# Recognition of a Halobacteriales thioredoxin by an antibody Fv

The surface that this antibody Fv covered on a thioredoxin from Halobacteriales combined acidic loops, a stretch of strand and exposed helical side chains. No binding measurements lie behind this account, and every structure and outcome in it was computed.

Target sequence: MTTDIETDASAPTEPVHVDGQSELNDAVADYDVVLADFYADWCGPCQMLEPVVEALAAETDAAVAKVDVDENQQLATAYGVRGVPTLVLFADGEQVEEIVGVQGEDELRSLVEQYTA

Starting design: VH: DVQLQESGPSLVKPSQTLSLTCSVTGDSFSNRNWSWIRKFPGNRLEYMGYVDPFGDARYNPSLKSRISITRDTSKNQYYLDLNSVTTEDTATYYCANGNFAYWGQGTLVTVSA VL: DIVLTQSPATLSVTPGNSVSLSCRASQSVKVYLHWYQQKSHESPRLLIKYASTLESGIPSRFSGSGSGTDFTLSINSVETEDFGMYFCQQRRRGRATFGGGTKLEIK

The two are predicted to dock like this:
Amino acid sequence: MTTDIETDASAPTEPVHVDGQSELNDAVADYDVVLADFYADWCGPCQMLEPVVEALAAETDAAVAKVDVDENQQLATAYGVRGVPTLVLFADGEQVEEIVGVQGEDELRSLVEQYTA
Amino acid sequence: DVQLQESGPSLVKPSQTLSLTCSVTGDSFSNRNWSWIRKFPGNRLEYMGYVDPFGDARYNPSLKSRISITRDTSKNQYYLDLNSVTTEDTATYYCANGNFAYWGQGTLVTVSA
Amino acid sequence: DIVLTQSPATLSVTPGNSVSLSCRASQSVKVYLHWYQQKSHESPRLLIKYASTLESGIPSRFSGSGSGTDFTLSINSVETEDFGMYFCQQRRRGRATFGGGTKLEIK
Repeated sequence: MTTDIETDASAPTEPVHVDGQSELNDAVADYDVVLADFYADWCGPCQMLEPVVEALAAETDAAVAKVDVDENQQLATAYGVRGVPTLVLFADGEQVEEIVGVQGEDELRSLVEQYTA
Repeated sequence: DVQLQESGPSLVKPSQTLSLTCSVTGDSFSNRNWSWIRKFPGNRLEYMGYVDPFGDARYNPSLKSRISITRDTSKNQYYLDLNSVTTEDTATYYCANGNFAYWGQGTLVTVSA
Repeated sequence: DIVLTQSPATLSVTPGNSVSLSCRASQSVKVYLHWYQQKSHESPRLLIKYASTLESGIPSRFSGSGSGTDFTLSINSVETEDFGMYFCQQRRRGRATFGGGTKLEIK
């Protein structure tokens, strides 16, 4: 985790890929709402979620962080991710939701917007 | 059940370092911050800072030059060091987890000559 | 820092009546406002998280509302165990601050 310096950054409008614990921690510290998308390239259902998380990044105030589980095994283990896709939602630096598997856009948007109000 | 318990001296002389230990038992949230909070006479609460699961700390800027928060995962403990104390540091000190759902019972520390 | 101002400082109530406690933030904290109860000689207890979500194990007579800068904790039909201090808290940007508290006391 970084220093005491505070940043007031607007969330990215496209998903960003994070590599490692430090980058995910920075995103969670920097943005009010972060949706972490744990995925793998071999995962067909993960590809079905891509347009959904892209829409959430563009249309909500949530930051979307994509985490490749093959490149980030320790991070996936730390969050108890046992399969892909798994979405982990953070609000104000705290994990508030975990969604395993594919979820419809309207339901995900409703969950995310519960915390972006 | 997660339980937190503060321990350390109840009396510290001005200019010394106040050192407290928070011992954690039961299930703990490994992805949460571990925090120190103090309550002054008159019921004002002040957040002091936290250490994260990876050992990185963040501090209230008003305390930054005097405060250190550290942890020892092998003992399930985290620590507060507050340097150069004055009588204005007299307070009840609490440890808490990062979502503040679990608090220790608090320990009164008096700073007096 | 975000200053949280609680009012009134003291609220006297007869058990069975309902009360509302106010917390005003110096700048928007969206819904990231939390409420705590602290009885004499006890540690703070989380009541309401994220403005309106009741913490597990807290009686349903407690409720929270508001967003942005103005927040309210309501207690319907106050019981004798409810007397004590109530604090609001925000944790934006890793810099937690607390309100000055409202003392709820028997009338």

Numbering runs sequentially along each chain and follows no antibody scheme. Binder residues are marked heavy or light, and unmarked residues belong to the target.

In the starting model, heavy Asn31 and heavy Phe54 lay against the helical residues Tyr79 and Gln21, respectively, and heavy Arg32 formed a salt bridge with Glu94. Light Lys30, light Arg92 and light Arg93 all paired with Asp32, while light Tyr32 and light Tyr50 rested near Asp92. Each design was made from the current lead and compared with it, beginning with this sequence.

1. Heavy G98F made the modelled interaction much weaker. Heavy Gly98, in CDR-H3, had only grazed Glu94, and with phenylalanine there no reliable binding pose emerged. The loop may have lacked room for a ring or needed the backbone freedom of glycine. The edit was dropped.

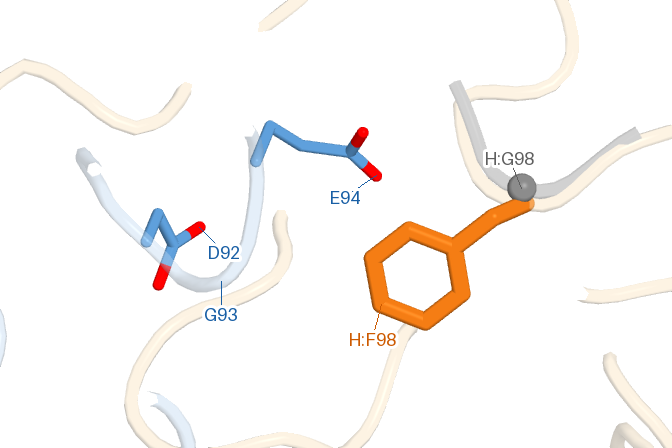
Heavy G98F is overlaid on the earlier pose near Asp92, Gly93 and Glu94, with the old side chain gray, the new one orange and target residues blue. Only one of the repeated predictions is pictured each time, with dashes for its possible hydrogen bonds; a bond that most other predictions lack is treated as absent in the text.

2. With light R92G, computed binding went down sharply. Light Arg92, in CDR-L3, had formed a salt bridge with Asp32, whereas the glycine variant had no dependable placement on the target. Removing a positive charge from an acidic patch was a likely cause, though glycine may also have loosened the loop. The starting design remained the current lead.

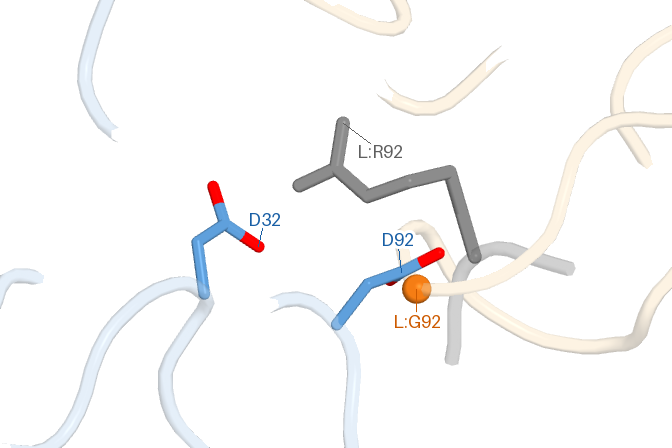
Light R92G is overlaid on the earlier pose beside Asp32 and Asp92.

3. Heavy N99L strengthened the modelled interaction. Heavy Asn99, in CDR-H3, had made only marginal contact with Glu94, but leucine packed against both Glu94 and Val96, and the Fv shifted on the target. A nonpolar side chain probably suited the valine and the hydrocarbon stem of the glutamate better than an amide did. This design became the current lead.

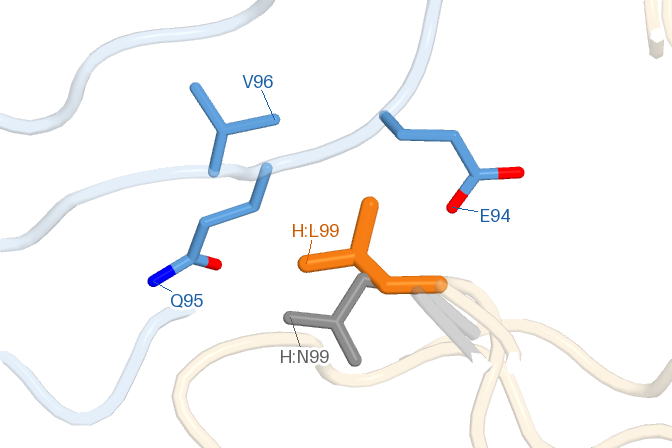
Heavy N99L is shown near Glu94, Gln95 and Val96, with the old binder overlaid on the new pose.

4. Heavy N31K left computed binding about level. In the shifted pose, heavy Asn31 of CDR-H1 had merely brushed Gln95. Lysine lay against Tyr79, and light Arg92 gained a salt bridge to Asp8. These added contacts brought no evident benefit, and the edit was not kept.

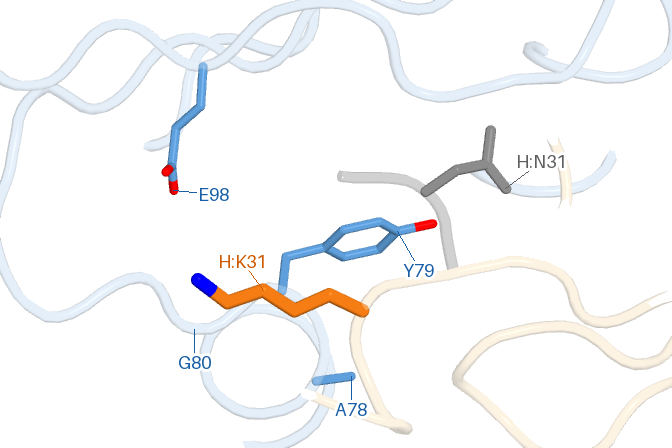
Heavy N31K is shown near Ala78, Tyr79 and Glu98, with the old binder overlaid on the new pose.

5. Computed binding went up with heavy R32L + heavy P53R. Heavy Arg32 had by then only a glancing contact with Gln95, and its leucine replacement had no persistent contact. In CDR-H2, heavy Pro53 had packed on Tyr79, while arginine packed on both Ala78 and Tyr79 and hydrogen-bonded to Gln95. Arginine can lay its stem along a helix and still offer a polar tip, which might explain the gain, but neither edit was tested alone. Both passed into the current lead.

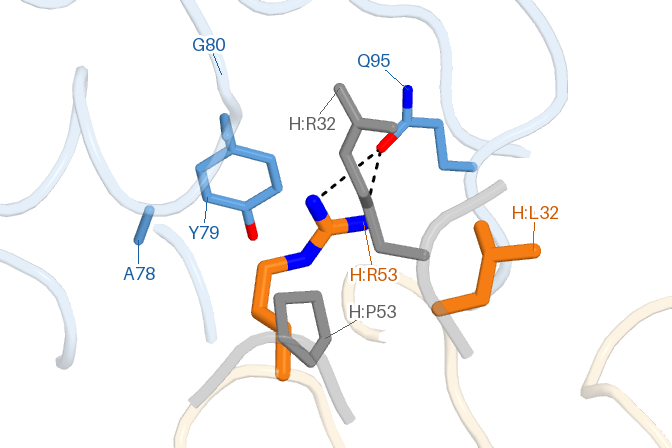
Heavy R32L + heavy P53R are shown with Ala78, Tyr79 and Gln95.

6. The modelled interaction grew stronger with light V31R. Light Val31, in CDR-L1, had packed on the terminal Ala117. Arginine preserved that contact and added hydrogen bonds to the backbone of Gln114 and Thr116. Carbonyl oxygens at the C-terminal end of a helix often lack partners, so a long, positively charged donor plausibly suited this spot. The edit was carried forward.

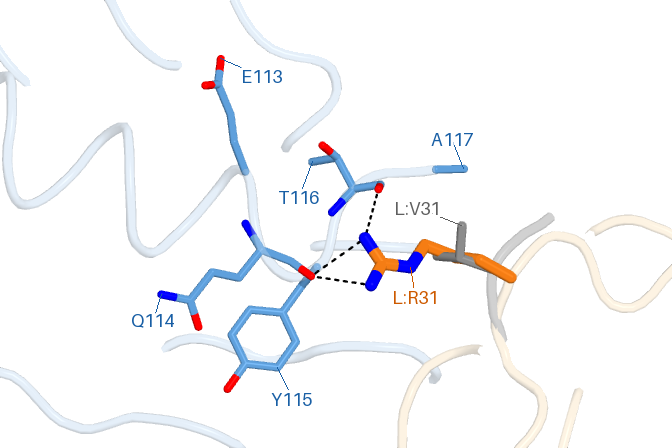
Light V31R is shown beside Gln114, Thr116 and Ala117.

7. Light Y32R sent computed binding far down. Light Tyr32, in CDR-L1, had packed on Asp32 and Asp92 and hydrogen-bonded to the backbone of Tyr115. Arginine formed salt bridges with both aspartates but gave up that hydrogen bond and the packing on Asp92. The pose moved, separating heavy Arg53 from Ala78, heavy Phe54 from Leu75 and light Lys30 from Ala117. Charge pairing apparently could not replace the fit of the ring, and the tyrosine stayed.

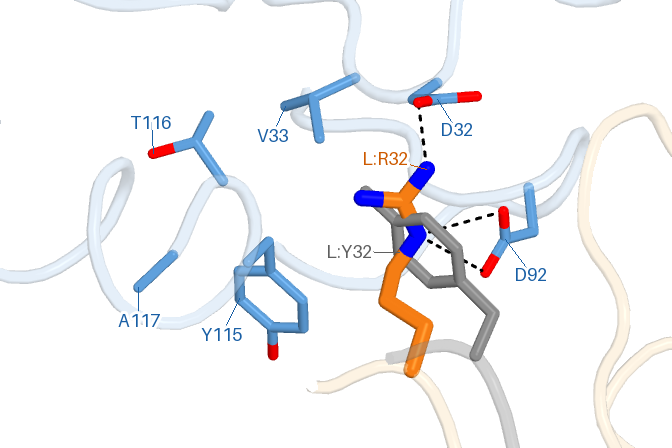
Light Y32R is shown among Asp32, Asp92 and Tyr115.

8. Under light G94M, the modelled interaction became far weaker. Light Gly94, in CDR-L3, had made no lasting contact, whereas methionine packed on Gly93. Heavy Asn33, heavy Arg53 and light His34 gained hydrogen bonds, but light Arg31 lost its bond to Thr116 and light Arg92 its salt bridge to Asp92. This mixed exchange did not readily explain so large a loss, though the loop may have depended on glycine for its shape. The edit was discarded.

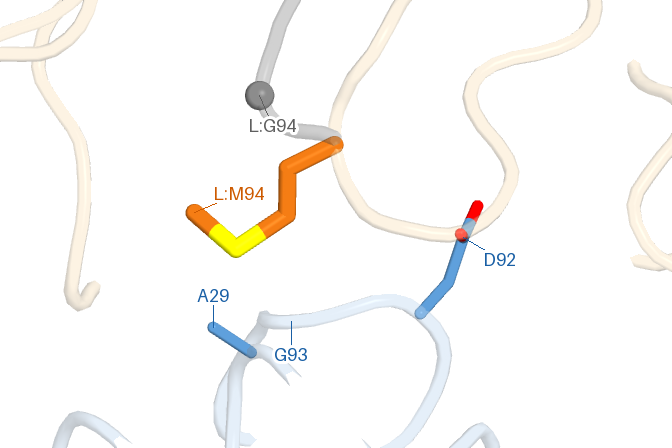
Light G94M is shown near Ala29, Asp92 and Gly93.

9. A large fall in computed binding followed heavy R53Y. Heavy Arg53 had lain along Ala78 and Tyr79 while bonding to Gln95, and the tyrosine variant yielded no credible pose. Since both proline and arginine had been accommodated here, the broad, rigid ring may have fitted poorly against the helix. Arginine was retained.

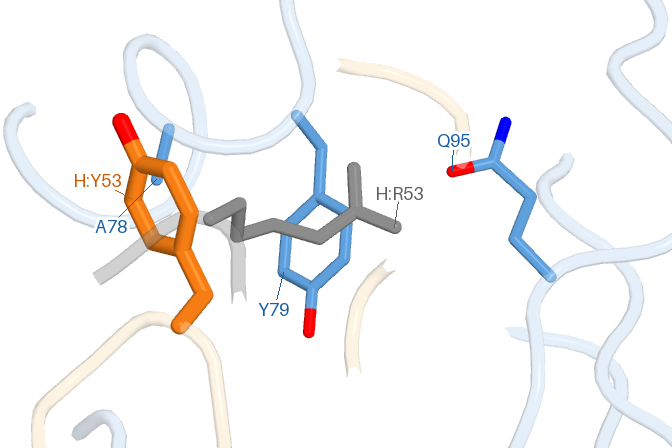
Heavy R53Y is shown with Ala78, Tyr79 and Gln95.

10. Heavy D52N + light Y32R weakened the modelled interaction. Heavy Asp52, in CDR-H2, had no stable contact, and asparagine only skimmed Asn25. Light Arg32 this time kept the bond to Tyr115 and formed a salt bridge with Asp92, but again lost the ring's packing on that residue. The pose shifted, and heavy Leu32 and heavy Asn33 gained contacts around Gly93 and Glu94. Meanwhile heavy Arg53 left Ala78, and light Lys30 lost Ala117 and its salt bridge to Asp32. The milder decline than in design 7 suggested that heavy D52N offset part of the cost, but neither edit was kept.

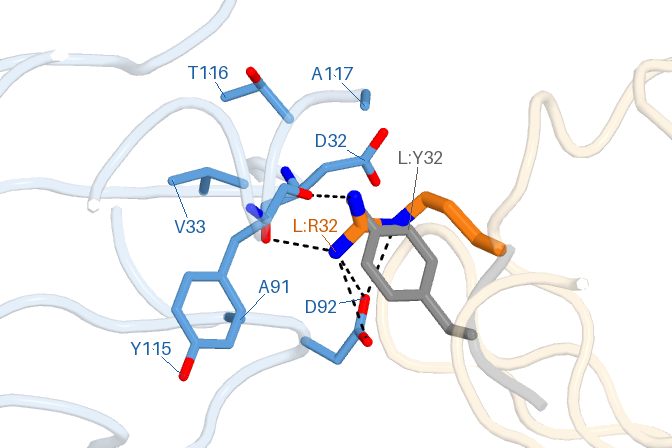
Light Y32R, one edit of the pair, is shown near Asp32, Asp92 and Tyr115.

11. Computed binding scarcely moved with heavy N31H. Heavy Asn31 had lightly touched Tyr79 and Gln95, and histidine only brushed Gln95. Together with design 4, this suggested a peripheral position that accepted several polar side chains. The current lead stood.

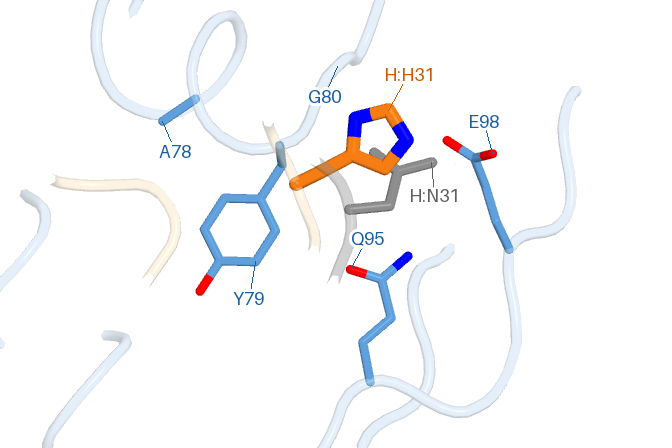
Heavy N31H is shown near Tyr79, Gln95 and Glu98.

12. Heavy R58A made little difference to the modelled interaction. Neither arginine nor alanine at this CDR-H2 position held a contact with the target. Light Lys30 gained a salt bridge to Asp8, while heavy Asn33 lost its bond to Glu94 and light Tyr50 its packing on Ala91. A positive charge without a partner seemed dispensable even against this acidic protein. The edit was not adopted.

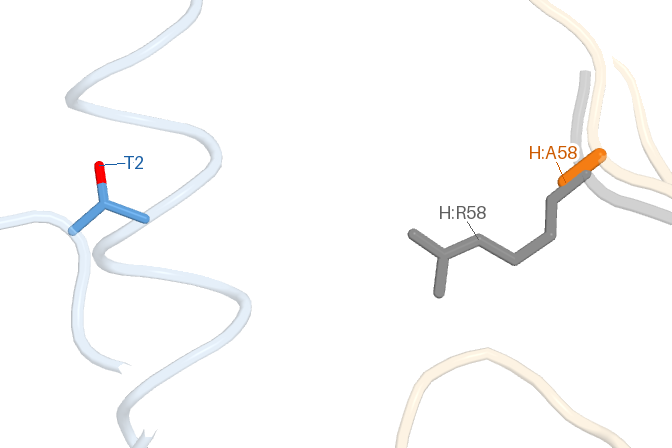
Heavy R58A is shown with Thr2.

13. After heavy F54G, computed binding dropped steeply. Heavy Phe54, in CDR-H2, had nestled among Gln21, Leu75, Ala78 and Tyr79, while glycine hardly reached Gln21. Heavy Asp52 gained a hydrogen bond to Asn25, and light Arg31 lost contact with Ala117. Uncovering this largely nonpolar helical patch was the likely cost, and the phenylalanine stayed.

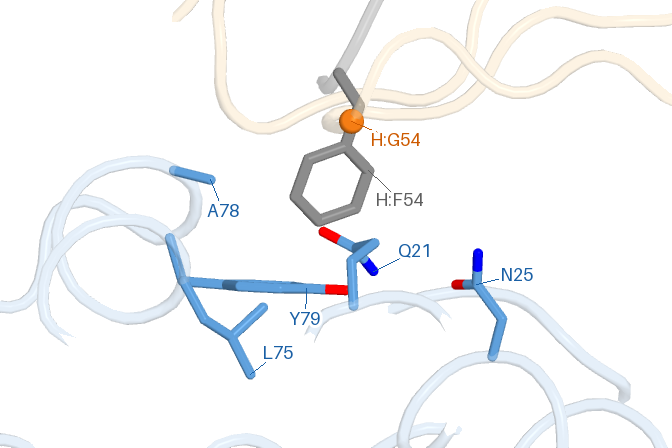
Heavy F54G is shown with Gln21, Leu75, Ala78 and Tyr79.

14. The modelled interaction was much weaker with heavy N33P. Heavy Asn33, in CDR-H1, had hydrogen-bonded to Glu94, which proline barely met. Heavy Asn31 and heavy Leu32 gained contacts with Tyr79 and Gln95, respectively, but heavy Phe54 lost Leu75 and light Arg31 its bond to Thr116. Design 12 had shed the Glu94 bond without penalty, so proline's constraint on the backbone may have mattered more than the missing donor. The edit was dropped.

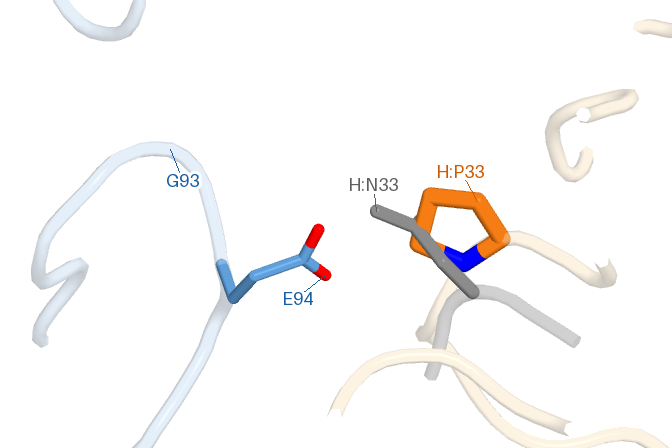
Heavy N33P is shown beside Gly93 and Glu94.

15. Heavy D52N + light G94M lowered computed binding greatly. Neither original residue had a regular target contact, yet the variant settled into no convincing pose. Light G94M had been costly alone in design 8 and probably contributed again, with no sign of rescue by heavy D52N. The current lead was unchanged.

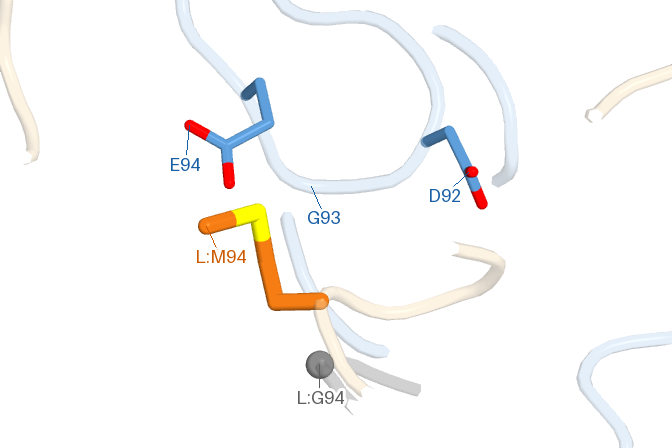
Light G94M, one edit of the pair, is overlaid on the earlier pose near Asp92, Gly93 and Glu94.

16. Heavy F54Y left the modelled interaction far weaker. Tyrosine hydrogen-bonded to Gln21 and packed on Gln21 and Asn25, but gave up the phenylalanine's contacts with Leu75, Ala78 and Tyr79. Light Arg31 gained packing on Tyr115. The hydroxyl seemingly drew the ring toward polar neighbours, exposing the same patch that glycine had. The edit was not kept.

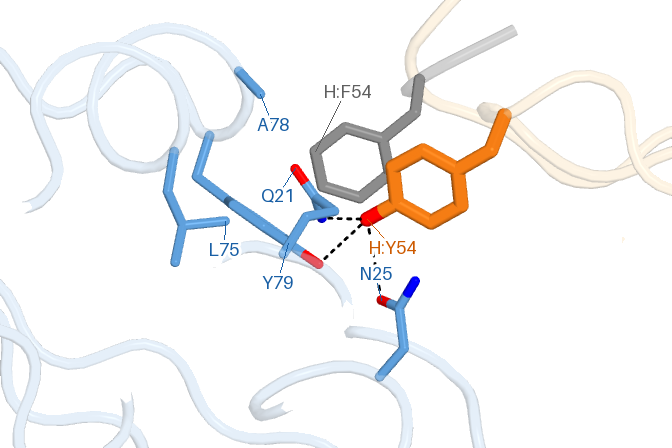
Heavy F54Y is shown with Gln21, Asn25, Leu75, Ala78 and Tyr79.

Design 6 was the best overall, carrying heavy R32L + heavy P53R + heavy N99L + light V31R. Its predicted binding was far stronger than that of the starting design, and its interface was modelled with moderate confidence.

Final design: VH: DVQLQESGPSLVKPSQTLSLTCSVTGDSFSNLNWSWIRKFPGNRLEYMGYVDRFGDARYNPSLKSRISITRDTSKNQYYLDLNSVTTEDTATYYCANGLFAYWGQGTLVTVSA VL: DIVLTQSPATLSVTPGNSVSLSCRASQSVKRYLHWYQQKSHESPRLLIKYASTLESGIPSRFSGSGSGTDFTLSINSVETEDFGMYFCQQRRRGRATFGGGTKLEIK

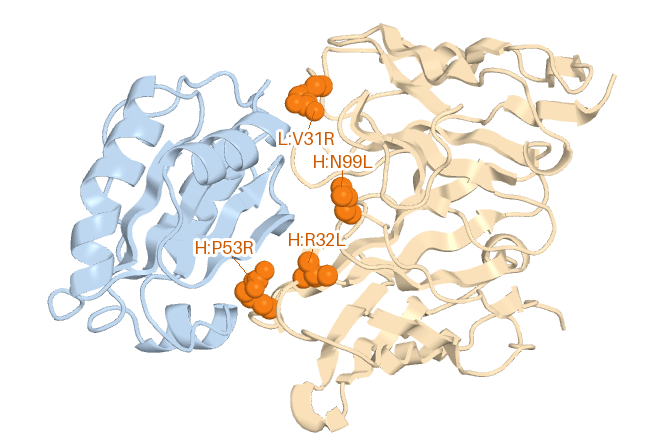
The whole final complex is shown with the target pale blue, the binder pale orange and side chains that differ from the start as orange spheres.

On the helical patch, the predictions favored a nonpolar ring at heavy 54 to cover Leu75, Ala78 and Tyr79. Beside it they favored arginine at heavy 53, reaching Gln95, although its gain came jointly with leucine at heavy 32. Leucine was preferred to asparagine at heavy 99, even though it was not among the main final contacts. Heavy Asn33 and heavy Asp56 supplied hydrogen bonds to Glu94 and Gln21, respectively.

On the acidic loops and strand, the models placed positive side chains where they had partners: light Lys30 at Asp32, light Arg92 at Asp32 and Asp92, and light Arg91 at Glu94. Near the target's C-terminus, they favored arginine at light 31 and tyrosine at light 32, both bonding to backbone, with light Tyr50 packing on Ala91 and Tyr115.

The predictions argued against bulky replacements for heavy Gly98 and light Gly94, proline at heavy 33, tyrosine at heavy 53 or 54, and truncation of heavy Phe54 or light Arg92. Heavy 31 and 58 tolerated the edits tried. New salt bridges or hydrogen bonds did not raise computed binding when they came at the expense of a well-seated ring.